Designing a minibinder against small ribosomal subunit protein uS9

The target is small ribosomal subunit protein uS9: MAISYQLKSPAFRGLGRRKSSVARVILLKGSGKFTINKREAKEYLKSDIYIKDALQPFDLTQTNNTFDIRVTVRGGGLAGQAGAIRLGIARALLEISADYRSVLKEAKMLTRNTKVKERKKPGLRKARKARQFSKR

The starting minibinder is: DDEVEELKEDEEDEYEDIIEEAEEMAEEASEGNAEIIEELAELYQQAFEQFIFDIEQDPDNYDLYFKQFLKATNVFWSQLDEIAQ

Folding the sequences together gives this model.
């Protein structure tokens, strides 16, 4: 009872959103299998460029092939989905170890605020007019 | 202080993404499920507000507060997944 260690989760989760794409990422201890919407990632994303983009957080944290990656993604095109997956992976890696935060942050893997695109509508317009969804 | 503000910005971005997803789910859900989603989101917001308050008052223990909030995020997400099924 003096020692309470609750890091016994076999799965680590991260949500990534980019434009109209939403990716729910689950990382599991494994060998690097990459599945998107129940298909192999290469079959789903079509392009090694998108796969490389999505997997950047593993390169930065030197955790390649340590986890199987299961993604449910919807909305947008494949480029947006790859970006959403990338953000979801980065956020899931933070559940594993806070030590990854500095390297992921320096590479801008944790924020949507990139200089390539202006910030999109933060939050929903309805929420801004009708009070915040969670204000009650 | 500068590092605390950057950490808060990152956590706010993730929180907003999760809340926006919950709002989209509530828009598509039945009336009963929408009410459940809204109630769960209110609890999650309270956890987020507590997290932000804690790191502002005691930034030296950021890792502890982050892990506590991360548990709330995982609980909320599991509850949303249950509703989506």
């Amino acid at each position: 009872m003096a020692i309470s260690y609750q890091l016994k989760s076999p799965a680590f989760r991260g949500l990534g959103r980019r434009k109209s794409s939403v990716a729910r990422v689950i990382l599991l201890k494994g060998s690097g299998k990459f599945t998107i919407n129940k298909r192999e990632a290469k079959e789903y994303l079509k392009s090694d460029i998108y796969i490389k983009d999505a997997l950047q957080p593993f390169d930065l944290t030197q955790t390649n092939n340590t986890f199987d990656i299961r993604v449910t993604v919807r909305g947008g095109g494949l480029a947006g989905q790859a970006g959403a997956i990338r953000l979801g992976i980065a956020r899931a890696l933070l559940e594993i170890s806070a030590d990854y935060r500095s390297v992921l942050k320096e590479a801008k893997m944790l924020t949507r605020n990139t200089k390539v695109k202006e910030r999109k509508k933060p939050g929903l317009r309805k929420a801004r007019k009708a009070r915040q969804f969670s204000k009650r | 202080d500068d590092e605390v503000e950057e950490l808060k910005e990152d956590e706010e971005d993730e929180y907003e993404d999760i809340i926006e997803e919950a709002e989209e789910m509530a828009e598509e859900a039945s009336e009963g499920n929408a009410e459940i989603i809204e109630e769960l989101a209110e609890l999650y917001q309270q956890a987020f507000e507590q997290f932000i308050f804690d790191i502002e008052q005691d930034p030296d223990n950021y890792d502890l507060y982050f892990k506590q909030f991360l548990k709330a995020t995982n609980v909320f997400w599991s509850q949303l997944d249950e509703i989506a099924q």

Every structure and every change in binding described here is computed, not measured.

Q: What happens when the binder has glutamate in place of Asp10 and lysine in place of Gln45? Asp10, on helix 1, forms salt bridges with target Arg101 and Lys105, while Gln45, on helix 2, grazes target Gln132.

A: Computed binding holds about level, and the starting sequence remains the working design, the one we build on. Glu10 keeps both bridges, suggesting that either acid suits this basic patch. Lys45 finds no lasting partner, and the binder shifts, losing its contacts with target Phe133.

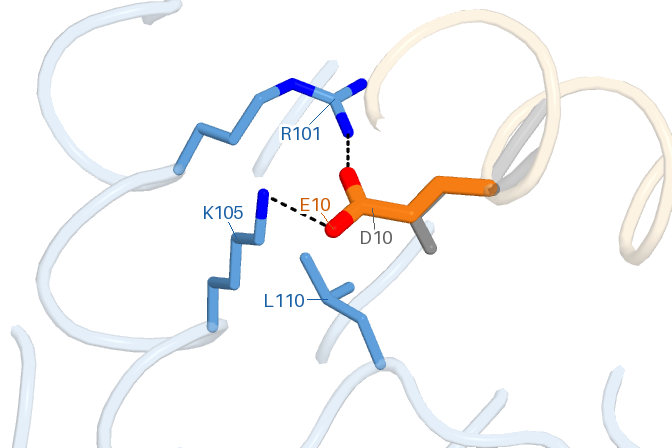
Glutamate (orange) in place of binder Asp10 (gray), with target Arg101, Lys105 and Leu110 in blue. Dashes in these pictures mark polar contacts in a single prediction; the text counts only contacts that most of the models share.

Q: What about lysine in place of Glu21, leucine in place of Glu27 and arginine in place of Glu38? On helix 1, Glu21 pairs with target Arg24 and Arg74, and Glu27 has no steady partner. Glu38, on helix 2, lies against target Phe133.

A: Computed binding goes down, and the variant cannot be placed on the target with confidence. Lys21 probably brings a positive charge up to arginines that repel it, though the other replacements may contribute.

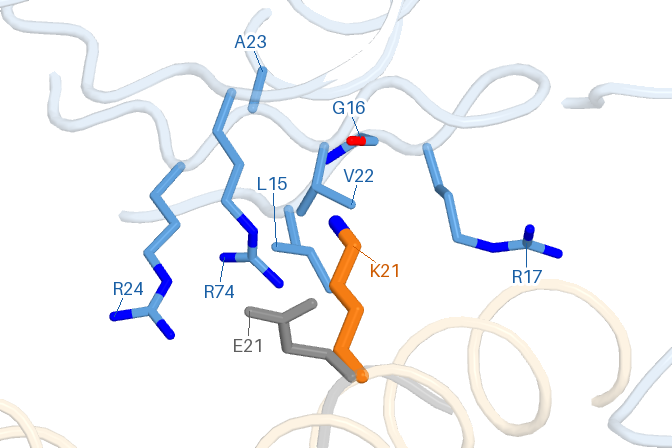
Lysine in place of binder Glu21, with target Arg17, Arg24 and Arg74.

Q: Suppose helix 1 takes glutamine in place of Asp17 and serine in place of Glu23. Asp17 rests against target Arg17 and bridges to target Arg91 and Arg112, while Glu23 touches target Phe133. What follows?

A: The variant lowers computed binding and has no reliable bound structure. Glutamine can form hydrogen bonds but carries no charge, so it may be a poor substitute for an acid among arginines.

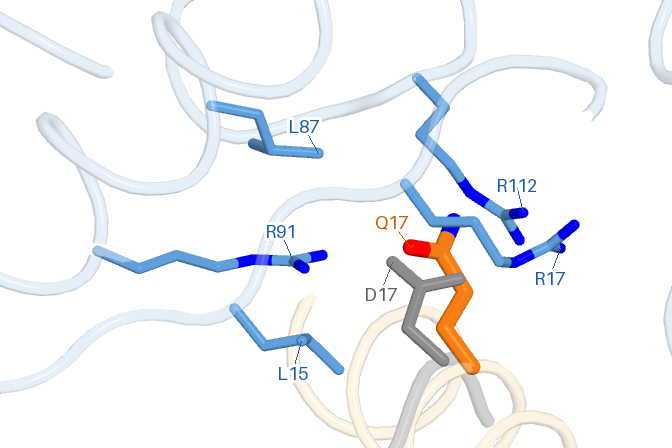
Glutamine in place of binder Asp17, with target Arg17, Arg91 and Arg112.

Q: How does the binder fare with serine in place of Asp17, threonine in place of Glu20 and leucine in place of Met25? Along helix 1, Asp17 pairs with target Arg91 and Arg112, Glu20 pairs with target Arg17, and Met25 brushes target Arg24.

A: Again computed binding goes down, leaving the binder's position uncertain and the working design unchanged. The likely cost is that two small hydroxyl side chains cannot supply the salt bridges of the acids they replace.

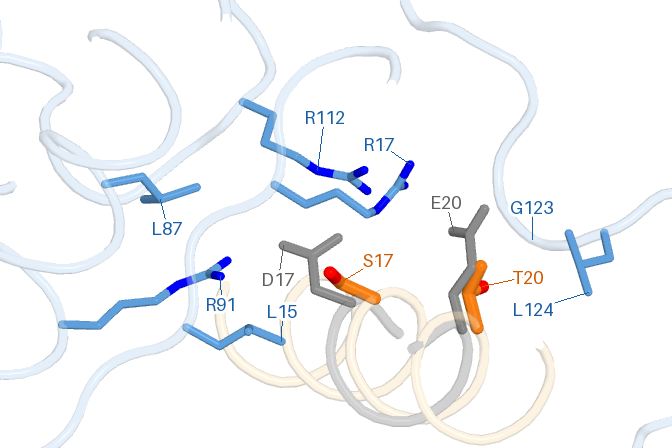
Serine and threonine in place of binder Asp17 and Glu20, with target Arg17, Arg91 and Arg112.

Q: What comes of tyrosine in place of Glu14 and leucine in place of Phe66? Glu14, on helix 1, lies against target Arg91 without a salt bridge. Phe66, on helix 3, just reaches target Leu94 and Arg101.

A: Computed binding goes up sharply, and both replacements enter the working design. Tyr14 hydrogen-bonds to the backbone of target Leu15 and sits against both that leucine and target Arg91, whereas Leu66 only skims target Ala98 and Arg101. The binder shifts, bringing its Leu70 onto target Leu94 and its Asn74 onto target Glu95, while its Glu23 and Glu38 leave target Phe133. Tyrosine seems the likelier contributor, offering a broad ring and a hydrogen-bonding tip, but neither replacement is tested alone.

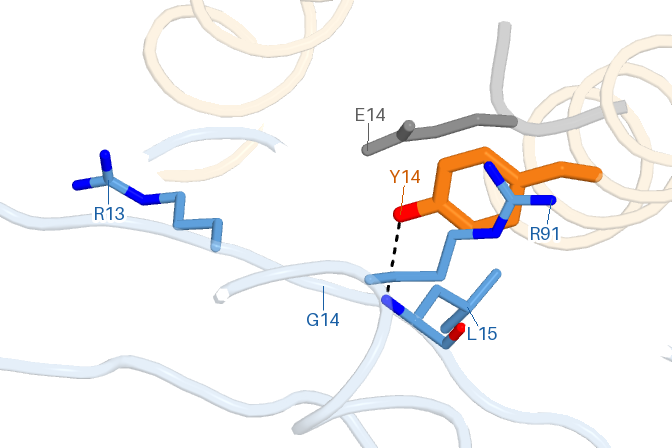
Tyrosine in place of binder Glu14, with target Arg13, Gly14, Leu15 and Arg91.

Q: What do you expect from glycine in place of Asp10, proline in place of Glu20 and arginine in place of Asn74? Asp10 bridges to target Arg101 and Lys105, and its backbone hydrogen-bonds to target Arg91. Glu20 pairs with target Arg17, and Asn74, on helix 3, touches target Glu95.

A: Computed binding falls a long way, and no dependable complex emerges. Two interface acids are gone, and glycine and proline both tend to destabilize helices, so helix 1 may lose shape as well as charge.

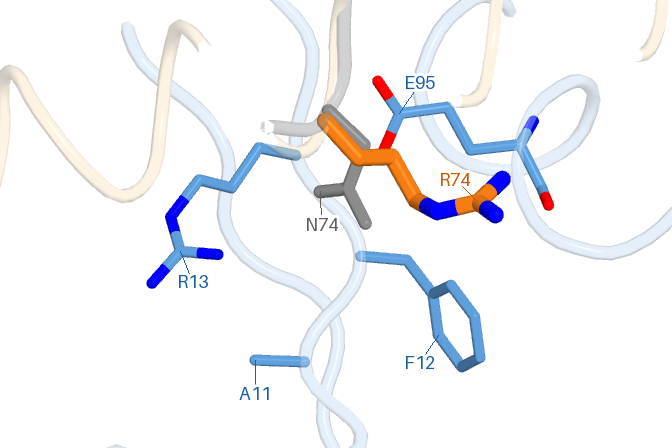
Arginine in place of binder Asn74, with target Ala11, Phe12, Arg13 and Glu95.

Q: And leucine in place of Glu3, valine in place of Glu24 and isoleucine in place of Glu42? On helix 1, Glu3 grazes target Arg101, and Glu24 bridges to target Arg17 and Arg74. Glu42, on helix 2, makes no consistent contact.

A: This takes computed binding down. The binder settles differently, with Leu3 and Ile42 holding nothing on the target and Val24 scarcely reaching target Arg74. The lost bridges at position 24 are the simplest explanation.

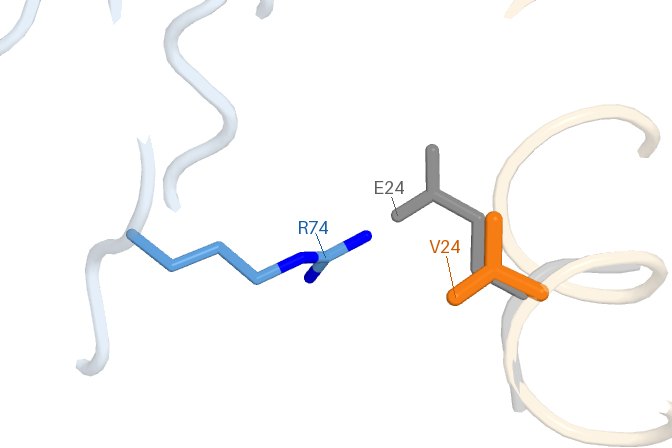
Valine in place of binder Glu24, with target Arg74.

Q: What if helix 1 carries leucine in place of Asp17 and glycine in place of Glu21? In the working design, Asp17 touches target Arg17 and pairs with target Arg112. Glu21 lies on target Leu15 and bridges to target Arg17 and Arg74.

A: Computed binding goes down steeply. Leu17 still touches target Arg17 but cannot form a salt bridge, and Gly21 has no stable contact. The binder moves, and its Asn74 parts from target Glu95. Nonpolar contact apparently cannot make up for these two acids.

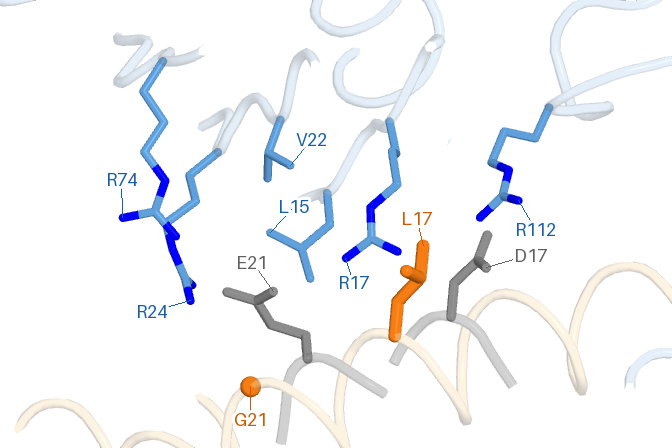
Leucine and glycine in place of binder Asp17 and Glu21, with target Leu15, Arg17, Arg74 and Arg112.

Q: Consider arginine in place of Glu3 and asparagine in place of Glu11, early in helix 1. Glu3 lightly touches target Arg101, and Glu11 pairs with target Arg91. Which way does it go?

A: Far down goes computed binding, with no trustworthy placement of the variant. Removing a bridge and adding positive charge plausibly weakens the attraction to this basic surface.

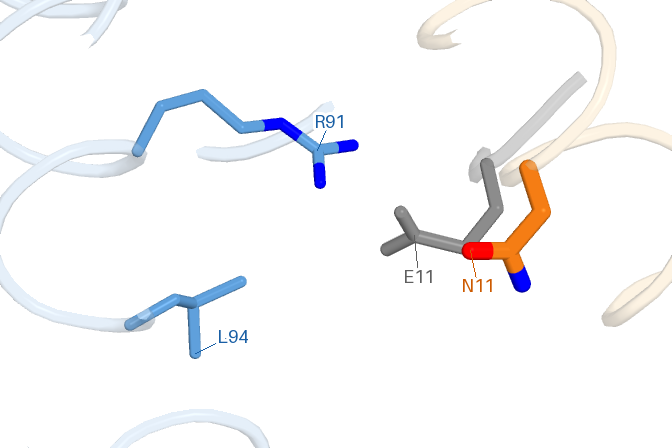
Asparagine in place of binder Glu11, with target Arg91 and Leu94.

Q: What about aspartate in place of both Glu11 and Tyr15, with isoleucine in place of Leu66? The binder's Glu11 bridges to target Arg91, its Tyr15 has no regular target partner, and its Leu66 skims target Ala98 and Arg101.

A: The drop in computed binding is large, and the bound arrangement is unresolved. Extra negative charge is evidently not enough. The shorter Asp11 may miss its partner, or the other replacements may disturb the binder's fold, but the contacts do not settle it.

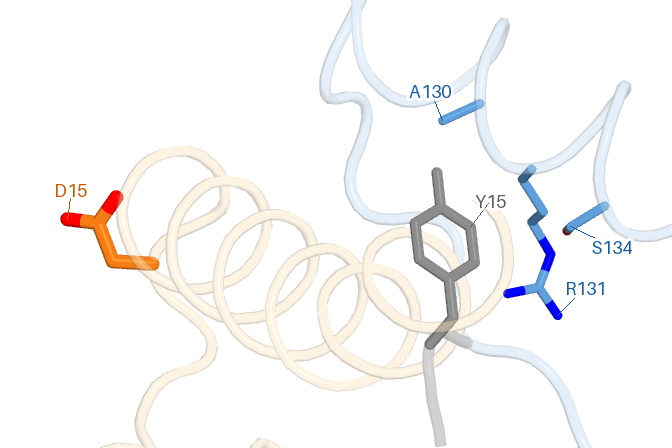
Aspartate in place of binder Tyr15, with target Ala130, Arg131 and Ser134.

Q: How does helix 1 respond to proline in place of Glu6 and phenylalanine in place of Tyr14? Glu6 leans on target Lys105. Tyr14 lies against target Leu15 and Arg91 and hydrogen-bonds to that leucine's backbone.

A: Computed binding goes down heavily, without a convincing model of the complex. Phenylalanine keeps the ring but lacks the hydroxyl, so the hydrogen bond may matter. Proline could also disrupt the helix, and the two effects cannot be separated.

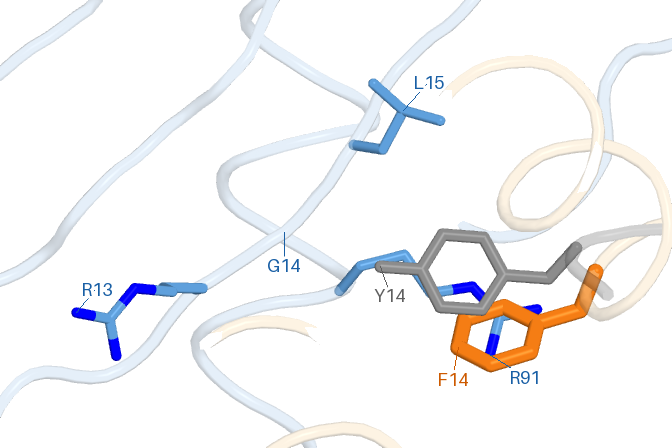
Phenylalanine in place of binder Tyr14, with target Leu15 and Arg91.

Q: What follows from alanine in place of Glu6, glycine in place of Asp10 and threonine in place of Asp13? On successive turns of helix 1, Glu6 touches target Lys105, Asp10 bridges to target Arg101 and Lys105, and Asp13 pairs with target Arg112.

A: The variant sends computed binding far down, and where it would sit is unclear. It strips away a row of acids facing basic residues, which probably loosens this end of the interface.

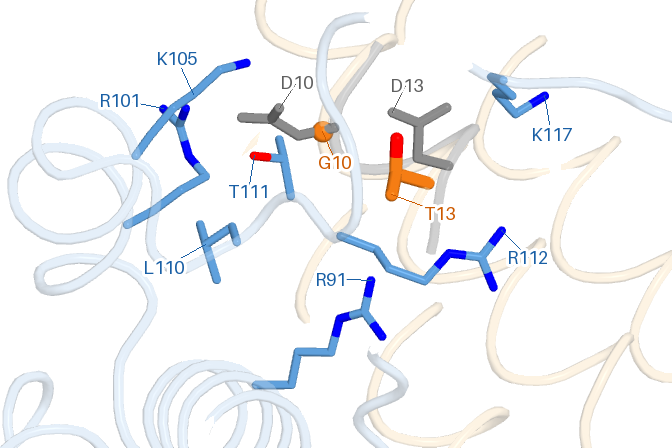
Glycine and threonine in place of binder Asp10 and Asp13, with target Arg101, Lys105 and Arg112.

Q: And proline in place of Glu16, with phenylalanine in place of Ala26? Both are on helix 1, where Glu16 bridges to target Arg112 and Ala26 has no persistent target contact.

A: Computed binding drops greatly, and no position on the target is well supported. Proline removes a bridge and may kink the helix in the middle of its binding face, while the bulky Phe26 might crowd the fold.

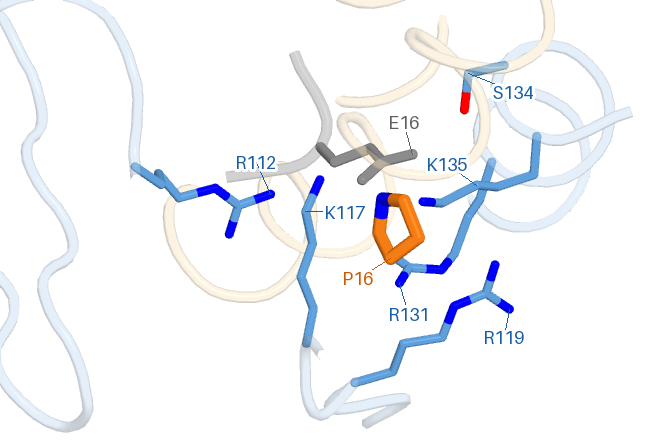
Proline in place of binder Glu16, with target Arg112, Lys117 and Arg119.

Q: What happens on helix 3 with arginine in place of Lys71, leucine in place of Trp77 and glutamate in place of Asp81? Lys71 has no steady partner, Trp77 lies across target Arg13, Leu15 and Arg24, and Asp81 bridges to both of those arginines.

A: Computed binding goes up by a wide margin, and the working design takes all three replacements. Arg71 forms a salt bridge with target Glu95, Leu77 fits against target Arg13, Gly14 and Leu15, and Glu81 lies along target Arg13, keeping that bridge only. As the binder shifts, its Glu21 settles against target Arg24 and its Ser78 against target Arg13. The new charge pair may help, and the smaller leucine may let the helix seat better on the target's strand, but the gain belongs to the set.

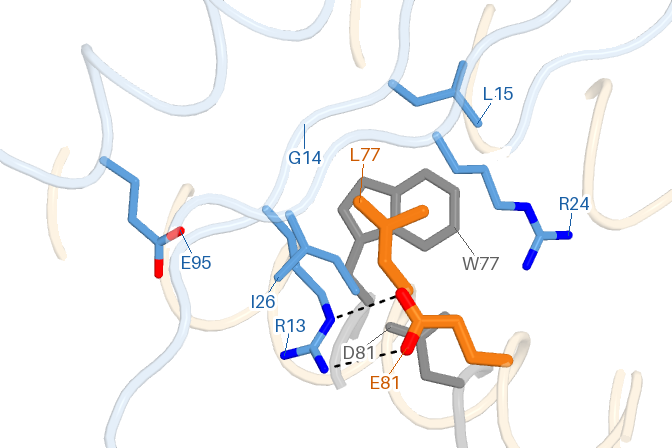
Leucine and glutamate in place of binder Trp77 and Asp81, with target Arg13, Gly14, Leu15 and Arg24.

Q: What do you make of tryptophan in place of Glu16, aspartate in place of Phe48 and glutamine in place of Ser78? The binder's Glu16 pairs with target Arg112 and its Ser78 touches target Arg13. Phe48, on helix 2, makes no lasting target contact.

A: A large fall in computed binding follows, with no reliable view of the new contacts. The lost bridge may contribute, and a charge replacing Phe48 could unsettle the fold if that ring helps hold the helices together.

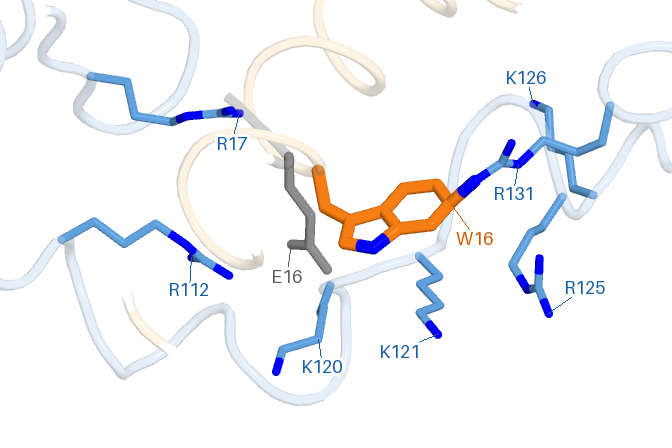
Tryptophan in place of binder Glu16, with target Arg17, Arg112 and Lys120.

Q: What about isoleucine in place of Asp17 and glutamine in place of Glu81? The binder's Asp17 bridges to target Arg91 and Arg112, and its backbone hydrogen-bonds to target Arg17. Its Glu81 pairs with target Arg13.

A: Computed binding goes down sharply, so the working design stands. The variant cannot be confidently positioned, probably because helices 1 and 3 each lose an acid that faces arginine.

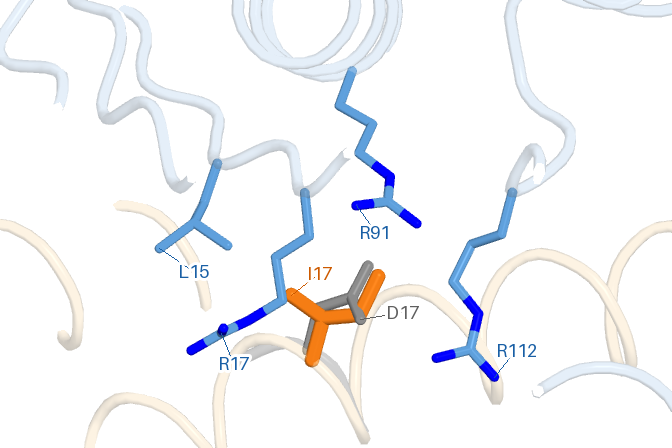
Isoleucine in place of binder Asp17, with target Leu15, Arg17, Arg91 and Arg112.

The best design overall carries Tyr14, Leu66, Arg71, Leu77 and Glu81, and its computed binding is far above that of the start. Its sequence is: DDEVEELKEDEEDYYEDIIEEAEEMAEEASEGNAEIIEELAELYQQAFEQFIFDIEQDPDNYDLYLKQFLRATNVFLSQLEEIAQ

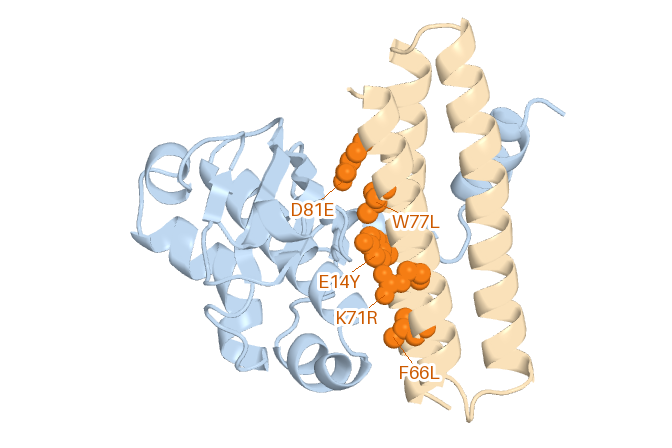
The final complex, with the target pale blue, the binder pale orange and the side chains that differ from the start as orange spheres.

Against this target, the predictions favor an unbroken helix 1 lined with acids. Binder position 10 takes aspartate or glutamate for target Arg101 and Lys105, Glu16 and Asp17 meet target Arg112, and Glu21 and Glu24 meet target Arg17 and Arg74. Every variant lacking the binder's Asp17 lowers computed binding, though each has other replacements too.

They also favor covering target Leu15 with a hydrogen-bonding tyrosine at binder position 14 and a leucine at 77, along with arginine at 71 for target Glu95 and glutamate at 81 for target Arg13. Contacts with target Phe133 appear more dispensable. The predictions argue against neutralizing or reversing the acids that form salt bridges, putting proline or glycine into helix 1 and, more tentatively, exchanging aromatic residues that may support the binder's fold for charged ones.